# Redesigning a minibinder against an alpha/beta hydrolase

The target is an alpha/beta hydrolase from Lactobacillales; the sequence may be one domain of it.

Target sequence: SPVLSITATKDKVLNQEAYQEAKQYLPERTEYVSINGGNHGGFGSYGEQKGDGEAEISNADQQTVIVNTLENWLKKLK

Starting binder: RRRALLALRLRRDGVTMAVRAFAEPISADLARRIARRLGVDVYVLDPEGRLVSLDDPRFEEVLASNRDAGAAADVPDPEEIRRVLERIP

Predicted complex (target, then binder):
């Protein structure tokens, strides 16, 4: 099955080393998108979380990018 | 390993296509927005590996539990991901 992995460039909560190593275990067709200026909290509108990076975009903007990214990815699939 | 998975099911021409769960836990509000905007069914995994749909009363509880676990989450298990994607109706 096709896989899309979405992350954020300012996310300091996600274990980046484990995430990068996980890529070798996902299907070859996997698409990876990192949202410029988003952080961990922007995936859920959690407010600021301890240890997270400072977002450069609002939570609302990050969520809009998330939905648009999914929509674009779905258009590529048949 | 137990990982939070958000599996999206497309409703396109009666064909279901599995979509990757986010590496990051998402809010229930975002999941509802995805389902409404894109016309897809949204599921998360509970701790037993069962798919819990957006319409299930347990949906938000499962997301909250996965978010707490996901803060410590490492690498998704590829075999568990594959089994989940194959089980989506």
């Amino acid at each position: 099955s096709p896989v899309l992995s979405i992350t954020a460039t300012k996310d300091k909560v996600l274990n980046q080393e484990a995430y990068q190593e996980a890529k070798q275990y996902l299907p070859e067709r996997t698409e990876y998108v990192s949202i410029n200026g988003g952080n961990h909290g922007g995936f859920g509108s959690y407010g600021e979380q301890k240890g997270d990076g400072e977002a450069e975009i609002s939570n609302a903007d990050q969520q809009t990018v998330i939905v648009n990214t999914l929509e674009n990815w779905l258009k590529k699939l048949k | 390993r137990r990982r939070a998975l958000l599996a999206l099911r497309l409703r396109r021409d009666g064909v279901t296509m599995a979509v990757r769960a986010f590496a990051e836990p998402i809010s229930a509000d975002l999941a509802r927005r995805i389902a409404r905007r894109l016309g897809v069914d949204v599921y998360v995994l509970d701790p037993e590996g069962r798919l819990v749909s957006l319409d299930d009363p347990r949906f938000e509880e499962v997301l909250a539990s996965n978010r707490d676990a996901g803060a410590a989450a490492d690498v998704p298990d590829p075999e568990e991901i594959r089994r989940v994607l194959e089980r989506i109706p």

Structures and outcomes alike are computed: each verdict is an interface score from a structure prediction model, and no experiment has confirmed any of them.

## F22E + E24Q + R37N + L38F

F22, in a loop, sits against the target's I6, I66 and L70. Nearby E24 hydrogen-bonds H40 but lies close to D11, another acid. On helix 1, R37 forms a salt bridge with E71 and a hydrogen bond with N68, while L38 rests against L70, E71 and L74. Can all four change at once?

Prediction: far inferior by the score, so the start remains the best design so far. The modelled pose is too uncertain to read new contacts. One likely factor is F22E, which puts a charge where the target offers greasy side chains.

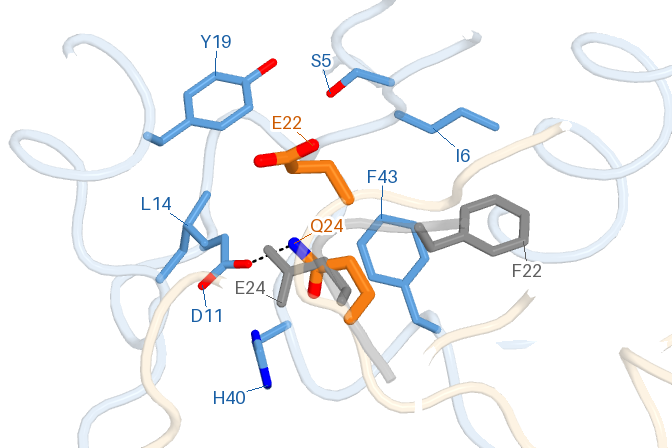
Close-up of F22E and E24Q, with the old side chains gray, the new ones orange and target residues including I6, D11, H40 and F43 blue. Each close-up shows one of several predicted models, with close polar atoms joined by dashes; the text follows the consensus of the predictions, so the two can differ.

## V15L + R20A + A23P + E24Q

V15 has no steady target contact. R20, on strand 2, lies against the target's V3, and loop residue A23 touches Y19. E24 still pairs its bond to H40 with an acidic neighbor, D11. Does this set help?

Prediction: superior by the score, and all four mutations carry forward. Q24 now hydrogen-bonds the backbone of H40 and also Q49, while P23 reaches L14 and F43. Losing the like charge near D11 probably helps, though the four mutations are not separated.

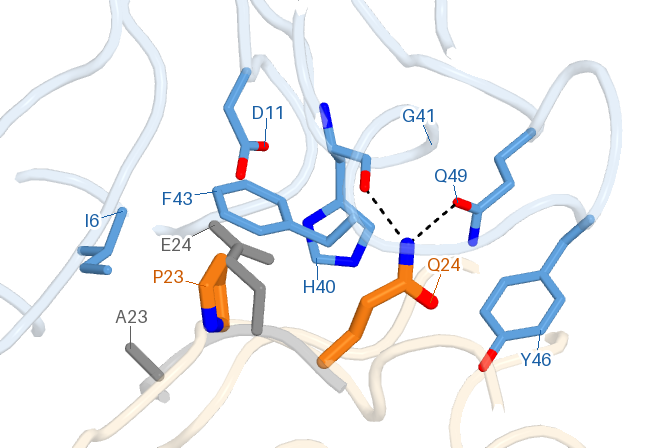
Close-up of A23P and E24Q, with the target's D11, H40, F43, Y46 and Q49 among the residues drawn.

## M17E + A20R + A73D

M17 and A20 are on strand 2. M17 grazes the target's P2 and L77; A20 lightly meets L4 and L70. A73, in a loop, just reaches V13. What do three charged side chains do here?

Prediction: inferior by the score; the best design so far stands. E17 only grazes K78, R20 only skims P2, V3 and L4, and D73 gains a backbone hydrogen bond to N15. Meanwhile V19 loses its backbone bonds with P2 and L4, a plausible reason for the drop.

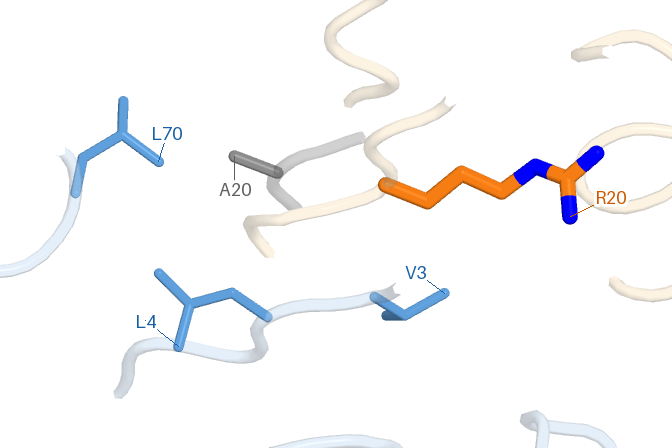
Close-up of A20R beside the target's V3, L4 and L70.

## L10F + I26F + L38M

L10, in a loop, sits against the target's L74. I26, in another loop, makes a backbone hydrogen bond to Y46, and L38 on helix 1 covers L70, E71 and L74. Would other hydrophobic side chains serve as well?

Prediction: far inferior by the score, and nothing carries forward. No trustworthy pose emerges, so contacts cannot explain the result or show which mutation matters most.

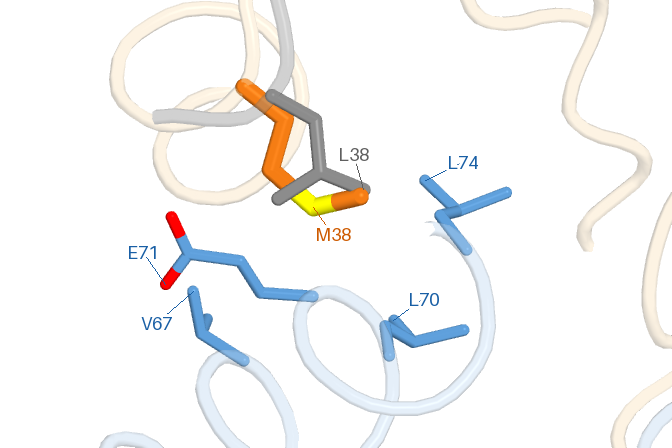
Close-up of L38M beside the target's V67, L70, E71 and L74.

## A21F

A21 lies on strand 2, where its backbone pairs with the target's L4 and I6. Its small side chain adds little. Does a large aromatic ring improve matters?

Prediction: about level by the score, so A21 stays for now. F21 keeps the backbone pairing and adds contact with S5 and L26. However, Q24 trades its bond to the backbone of H40 for one to I6, and P23 moves from F43 to Y19. These shifts may offset the ring's gain.

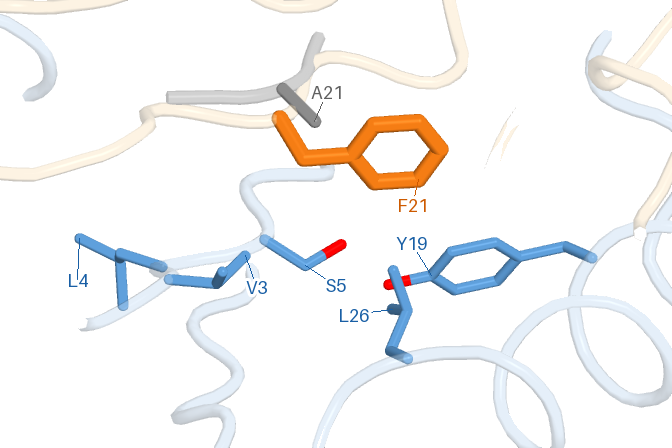
Close-up of A21F, with the target's V3, L4, S5, Y19 and L26 drawn.

## A21R + G70D + A71L

Here is the same strand position with a long, charged side chain instead. A21 again starts with only its backbone bonds to L4 and I6. G70 and A71, on helix 2, have no steady target contact. Does this combination do more?

Prediction: superior by the score, and all three mutations join the best design so far. R21 keeps the backbone pairing, hydrogen-bonds S5 and lies along Y19. That polar reach probably contributes, but D70 and L71 still touch nothing steadily, and their share is unknown.

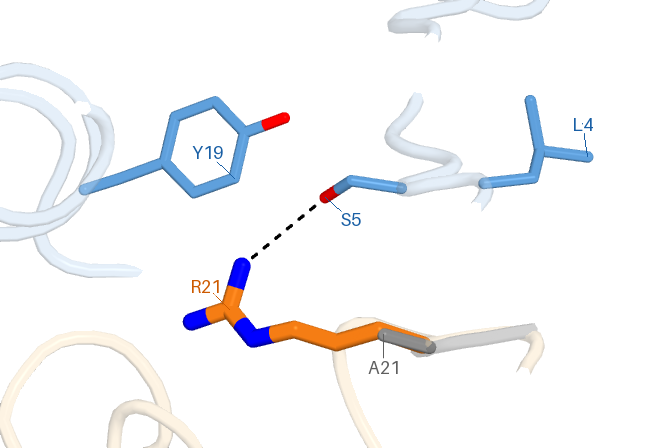
Close-up of A21R beside the target's L4, S5 and Y19.

## D68R

D68 is on helix 2, without a steady target contact. Can reversing its charge matter from there?

Prediction: superior by the score, and R68 carries forward. As the only mutation in the trial, it owns the gain. Yet R68 touches no target residue either; the one new contact is elsewhere, between P76 and the target's N15. The contacts do not really explain the improvement.

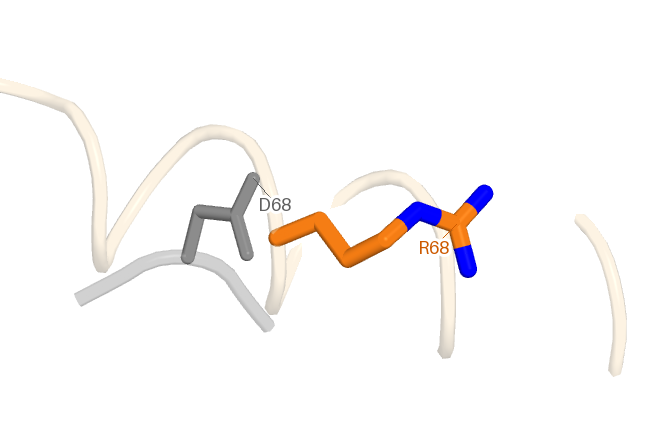
Close-up of D68R, with the old binder laid onto the new pose and no target residue close enough to be drawn.

## R12I + R37I + L38F + I81A

Loop residue R12 grazes the target's L77 and K78. On helix 1, R37 holds E71 and N68 while L38 covers L70, E71 and L74. On helix 3, I81 touches L26. Does shifting this balance of charge and grease pay?

Prediction: far inferior by the score; the best design so far is unchanged. I12 finds L74, and F38 keeps its neighbors and adds V67. But I37 merely brushes V67, and A81 touches nothing steadily. Isoleucine cannot replace arginine's salt bridge to E71, a likely part of the loss.

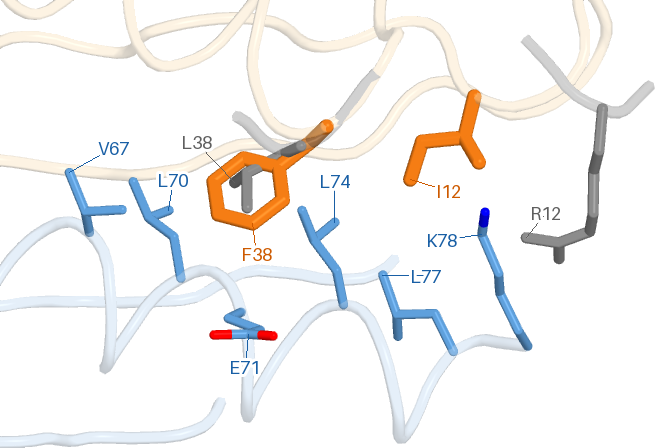
Close-up of R12I and L38F, with the target's V67, L70, E71, L74, L77 and K78 drawn.

## R21N + P23V + R33E + L38S

R21 pairs with L4 and I6 through its backbone and lies against S5 and Y19. P23 touches the target's I6, L14 and F43. On helix 1, R33 hydrogen-bonds T64 and covers V67, beside L38 and its usual L70, E71 and L74. Can these contacts be trimmed?

Prediction: far inferior by the score, and none is kept. N21 has no steady contact, V23 keeps only L14, E33 loses T64, and S38 barely meets E71 and L74. Small, polar serine probably suits this greasy patch poorly, though the other losses may matter too.

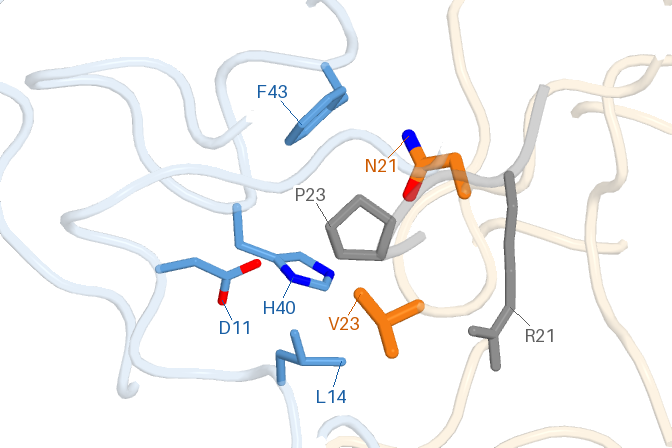
Close-up of R21N and P23V, with the old binder laid onto the new pose and the target's D11, L14, H40 and F43 drawn.

## R1W + P23V + L38R + E79W

R1, at the start of the chain, grazes the target's L14. P23 touches I6, L14 and F43, L38 covers L70, E71 and L74, and E79 on helix 3 meets Y25. Do two tryptophans and an arginine find better partners?

Prediction: far inferior by the score, leaving the best design so far in place. W79 still meets Y25 and V23 keeps several neighbors, but W1 and R38 have no steady contact. Putting a charge in place of L38 likely hurts beside L70 and L74.

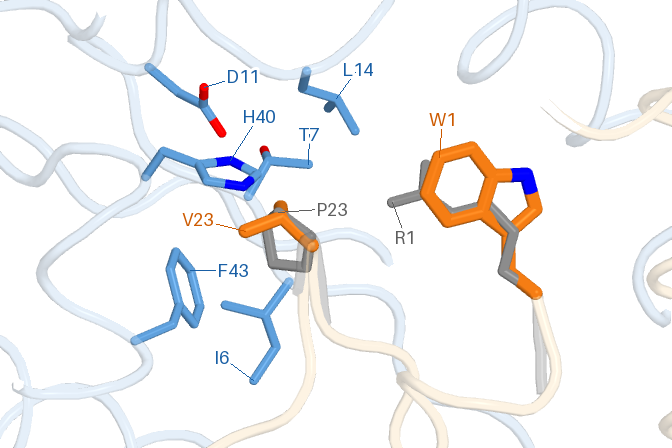
Close-up of R1W and P23V, with the target's I6, T7, D11, L14, H40 and F43 drawn.

## R12E + R21E + F22M + E79Q

R12 grazes L77 and K78; R21 has its backbone pairing plus S5 and Y19. F22 sits among the target's I6, F43 and I66, and E79 touches Y25. Can charges flip and a ring disappear without harm?

Prediction: about level by the score, so the mutations are not adopted. E12 settles against K78, an opposite charge. E21 keeps its backbone pairing and hydrogen-bonds S5, M22 touches F43 and L70, and Q79 gains a hydrogen bond to Y25. Comparable contacts plausibly explain the near tie.

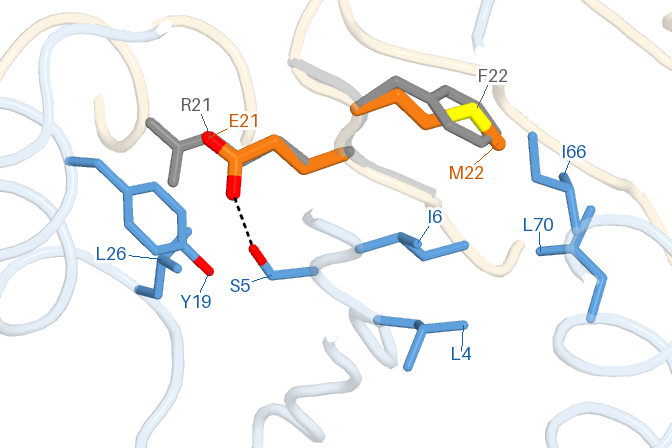
Close-up of R21E and F22M, with target residues including S5, I6, Y19, I66 and L70 drawn.

## V19M + Q24K + L71Y

V19, on strand 2, shares backbone hydrogen bonds with the target's P2 and L4. Q24 hydrogen-bonds Q49 and the backbone of H40, and L71 on helix 2 grazes Q49. Is there room for longer side chains?

Prediction: far inferior by the score; all three are dropped. M19 keeps its backbone bonds and adds V3, and Y71 grazes Y46. K24 keeps Q49 but loses the bond to H40's backbone, which may be part of the cost. M17 and I26 also lose backbone bonds.

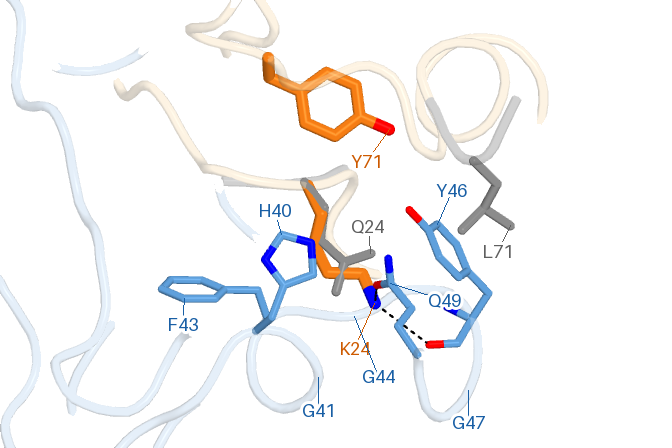
Close-up of Q24K and L71Y, with the target's H40, F43, Y46 and Q49 among the residues drawn.

## M17S + P23T + I26Y

M17 makes a backbone hydrogen bond to the target's S1. P23 touches I6, L14 and F43, and I26 combines contact with F43 and a backbone bond to Y46. Do polar groups suit this edge?

Prediction: far inferior by the score, with no change carried forward. S17 only grazes S1 and P2, T23 keeps L14 but loses I6 and F43, and Y26 keeps its backbone bond but leaves F43. Reduced hydrophobic contact around F43 is a likely contributor.

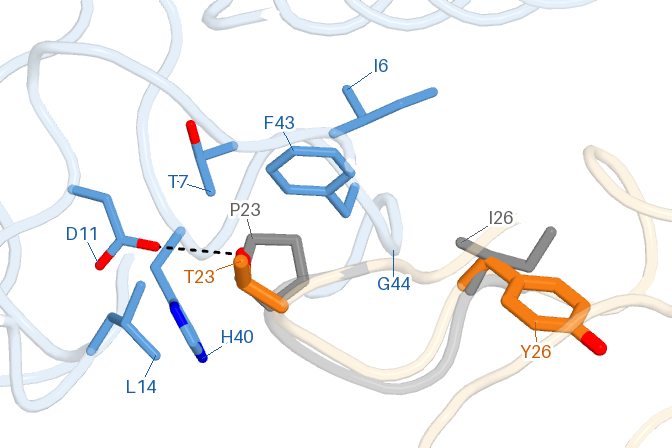
Close-up of P23T and I26Y, with target residues including I6, L14, H40 and F43 drawn.

## L8F + R21M + P23L + L85Q

L8, on strand 1, grazes the target's W73 and L74. R21 and P23 hold their usual places near S5, Y19, L14 and F43, and L85 on helix 3 lies against V3. Is this mostly hydrophobic exchange an upgrade?

Prediction: far inferior by the score, so the best design so far remains. F8 touches nothing steadily, M21 keeps only the backbone pairing with L4, and L23 swaps F43 for Y19. Q85 leaves V3 for P27; a polar side chain is probably less at home beside valine.

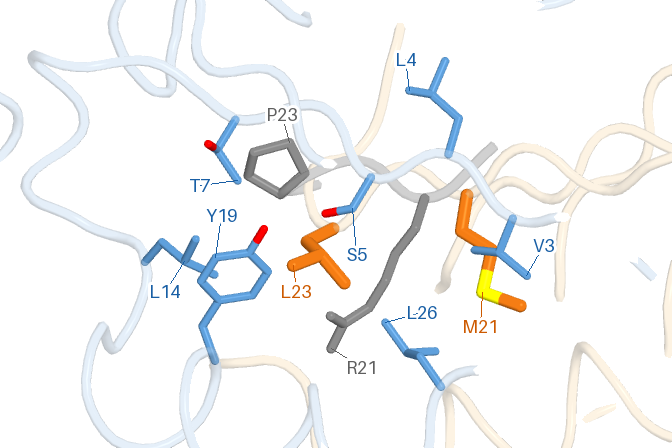
Close-up of R21M and P23L, with the target's L4, S5, L14, Y19 and L26 among the residues drawn.

## L8Y + R33K + L38M

L8 grazes W73 and L74, R33 hydrogen-bonds the target's T64 and covers V67, and L38 touches L70, E71 and L74. Are these milder swaps tolerated?

Prediction: far inferior by the score; none is retained. Y8 has no steady contact and K33 exchanges T64 for Q63. M38 keeps all three neighbors, so its contacts do not account for the fall. L10 also loses L74, but no single cause stands out.

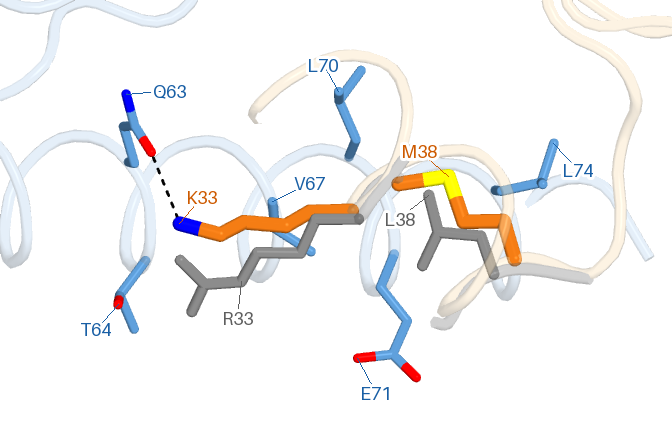
Close-up of R33K and L38M, with the target's Q63, T64, V67, L70, E71 and L74 drawn.

## R1H + V19P + V40L

R1 grazes the target's L14, V19 makes backbone bonds with P2 and L4, and loop residue V40 lightly meets L74. Can a proline sit in the pairing strand?

Prediction: about level by the score, so the mutations are left out. H1 has no steady contact, while L40 fits more fully against L74. P19 keeps the backbone bond with L4 and touches V3, but loses the one with P2, as expected when proline removes a backbone N–H.

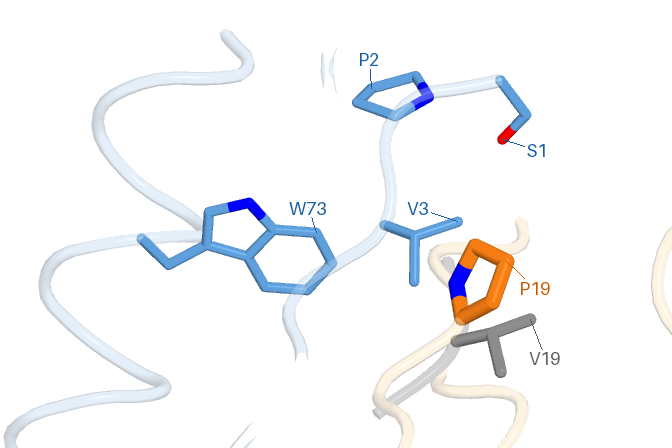
Close-up of V19P beside the target's S1, P2, V3 and W73.

## The final design

The overall best is the design reached with D68R. It carries V15L, R20A, A21R, A23P, E24Q, D68R, G70D and A71L, and is predicted to be far superior to the start.

Final binder: RRRALLALRLRRDGLTMAVARFPQPISADLARRIARRLGVDVYVLDPEGRLVSLDDPRFEEVLASNRRADLAADVPDPEEIRRVLERIP

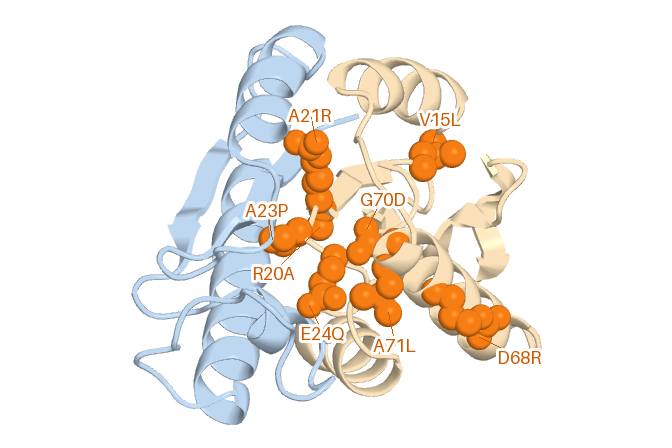
The whole final complex, target pale blue and binder pale orange, with the side chains that differ from the start as orange spheres.

## What this target wants from a binder

The predictions favor a greasy side chain at position 22, facing I6 and I66: methionine appears in a near tie, glutamate only in a heavy loss. At 38, beside L70 and L74, keep leucine. Every set replacing it falls far behind, even with methionine, though never in isolation.

Around that core, favor arginine at 37 for E71 and N68, and at 33 for T64. At 24, glutamine suits H40 and Q49 without adding an acid near D11. Proline at 23 and isoleucine at 26 look worth keeping near F43, since their replacements appear only in far weaker sets.

Strand 2 should keep its backbone pairing with L4. At 21, arginine belongs to an improved set, while phenylalanine and glutamate roughly tie; asparagine and methionine appear only in heavy losses.

Avoid trading helix 1's anchoring contacts for new ones elsewhere. And do not ignore residues that miss the target: D68R is predicted to help by itself, for reasons its contacts leave open.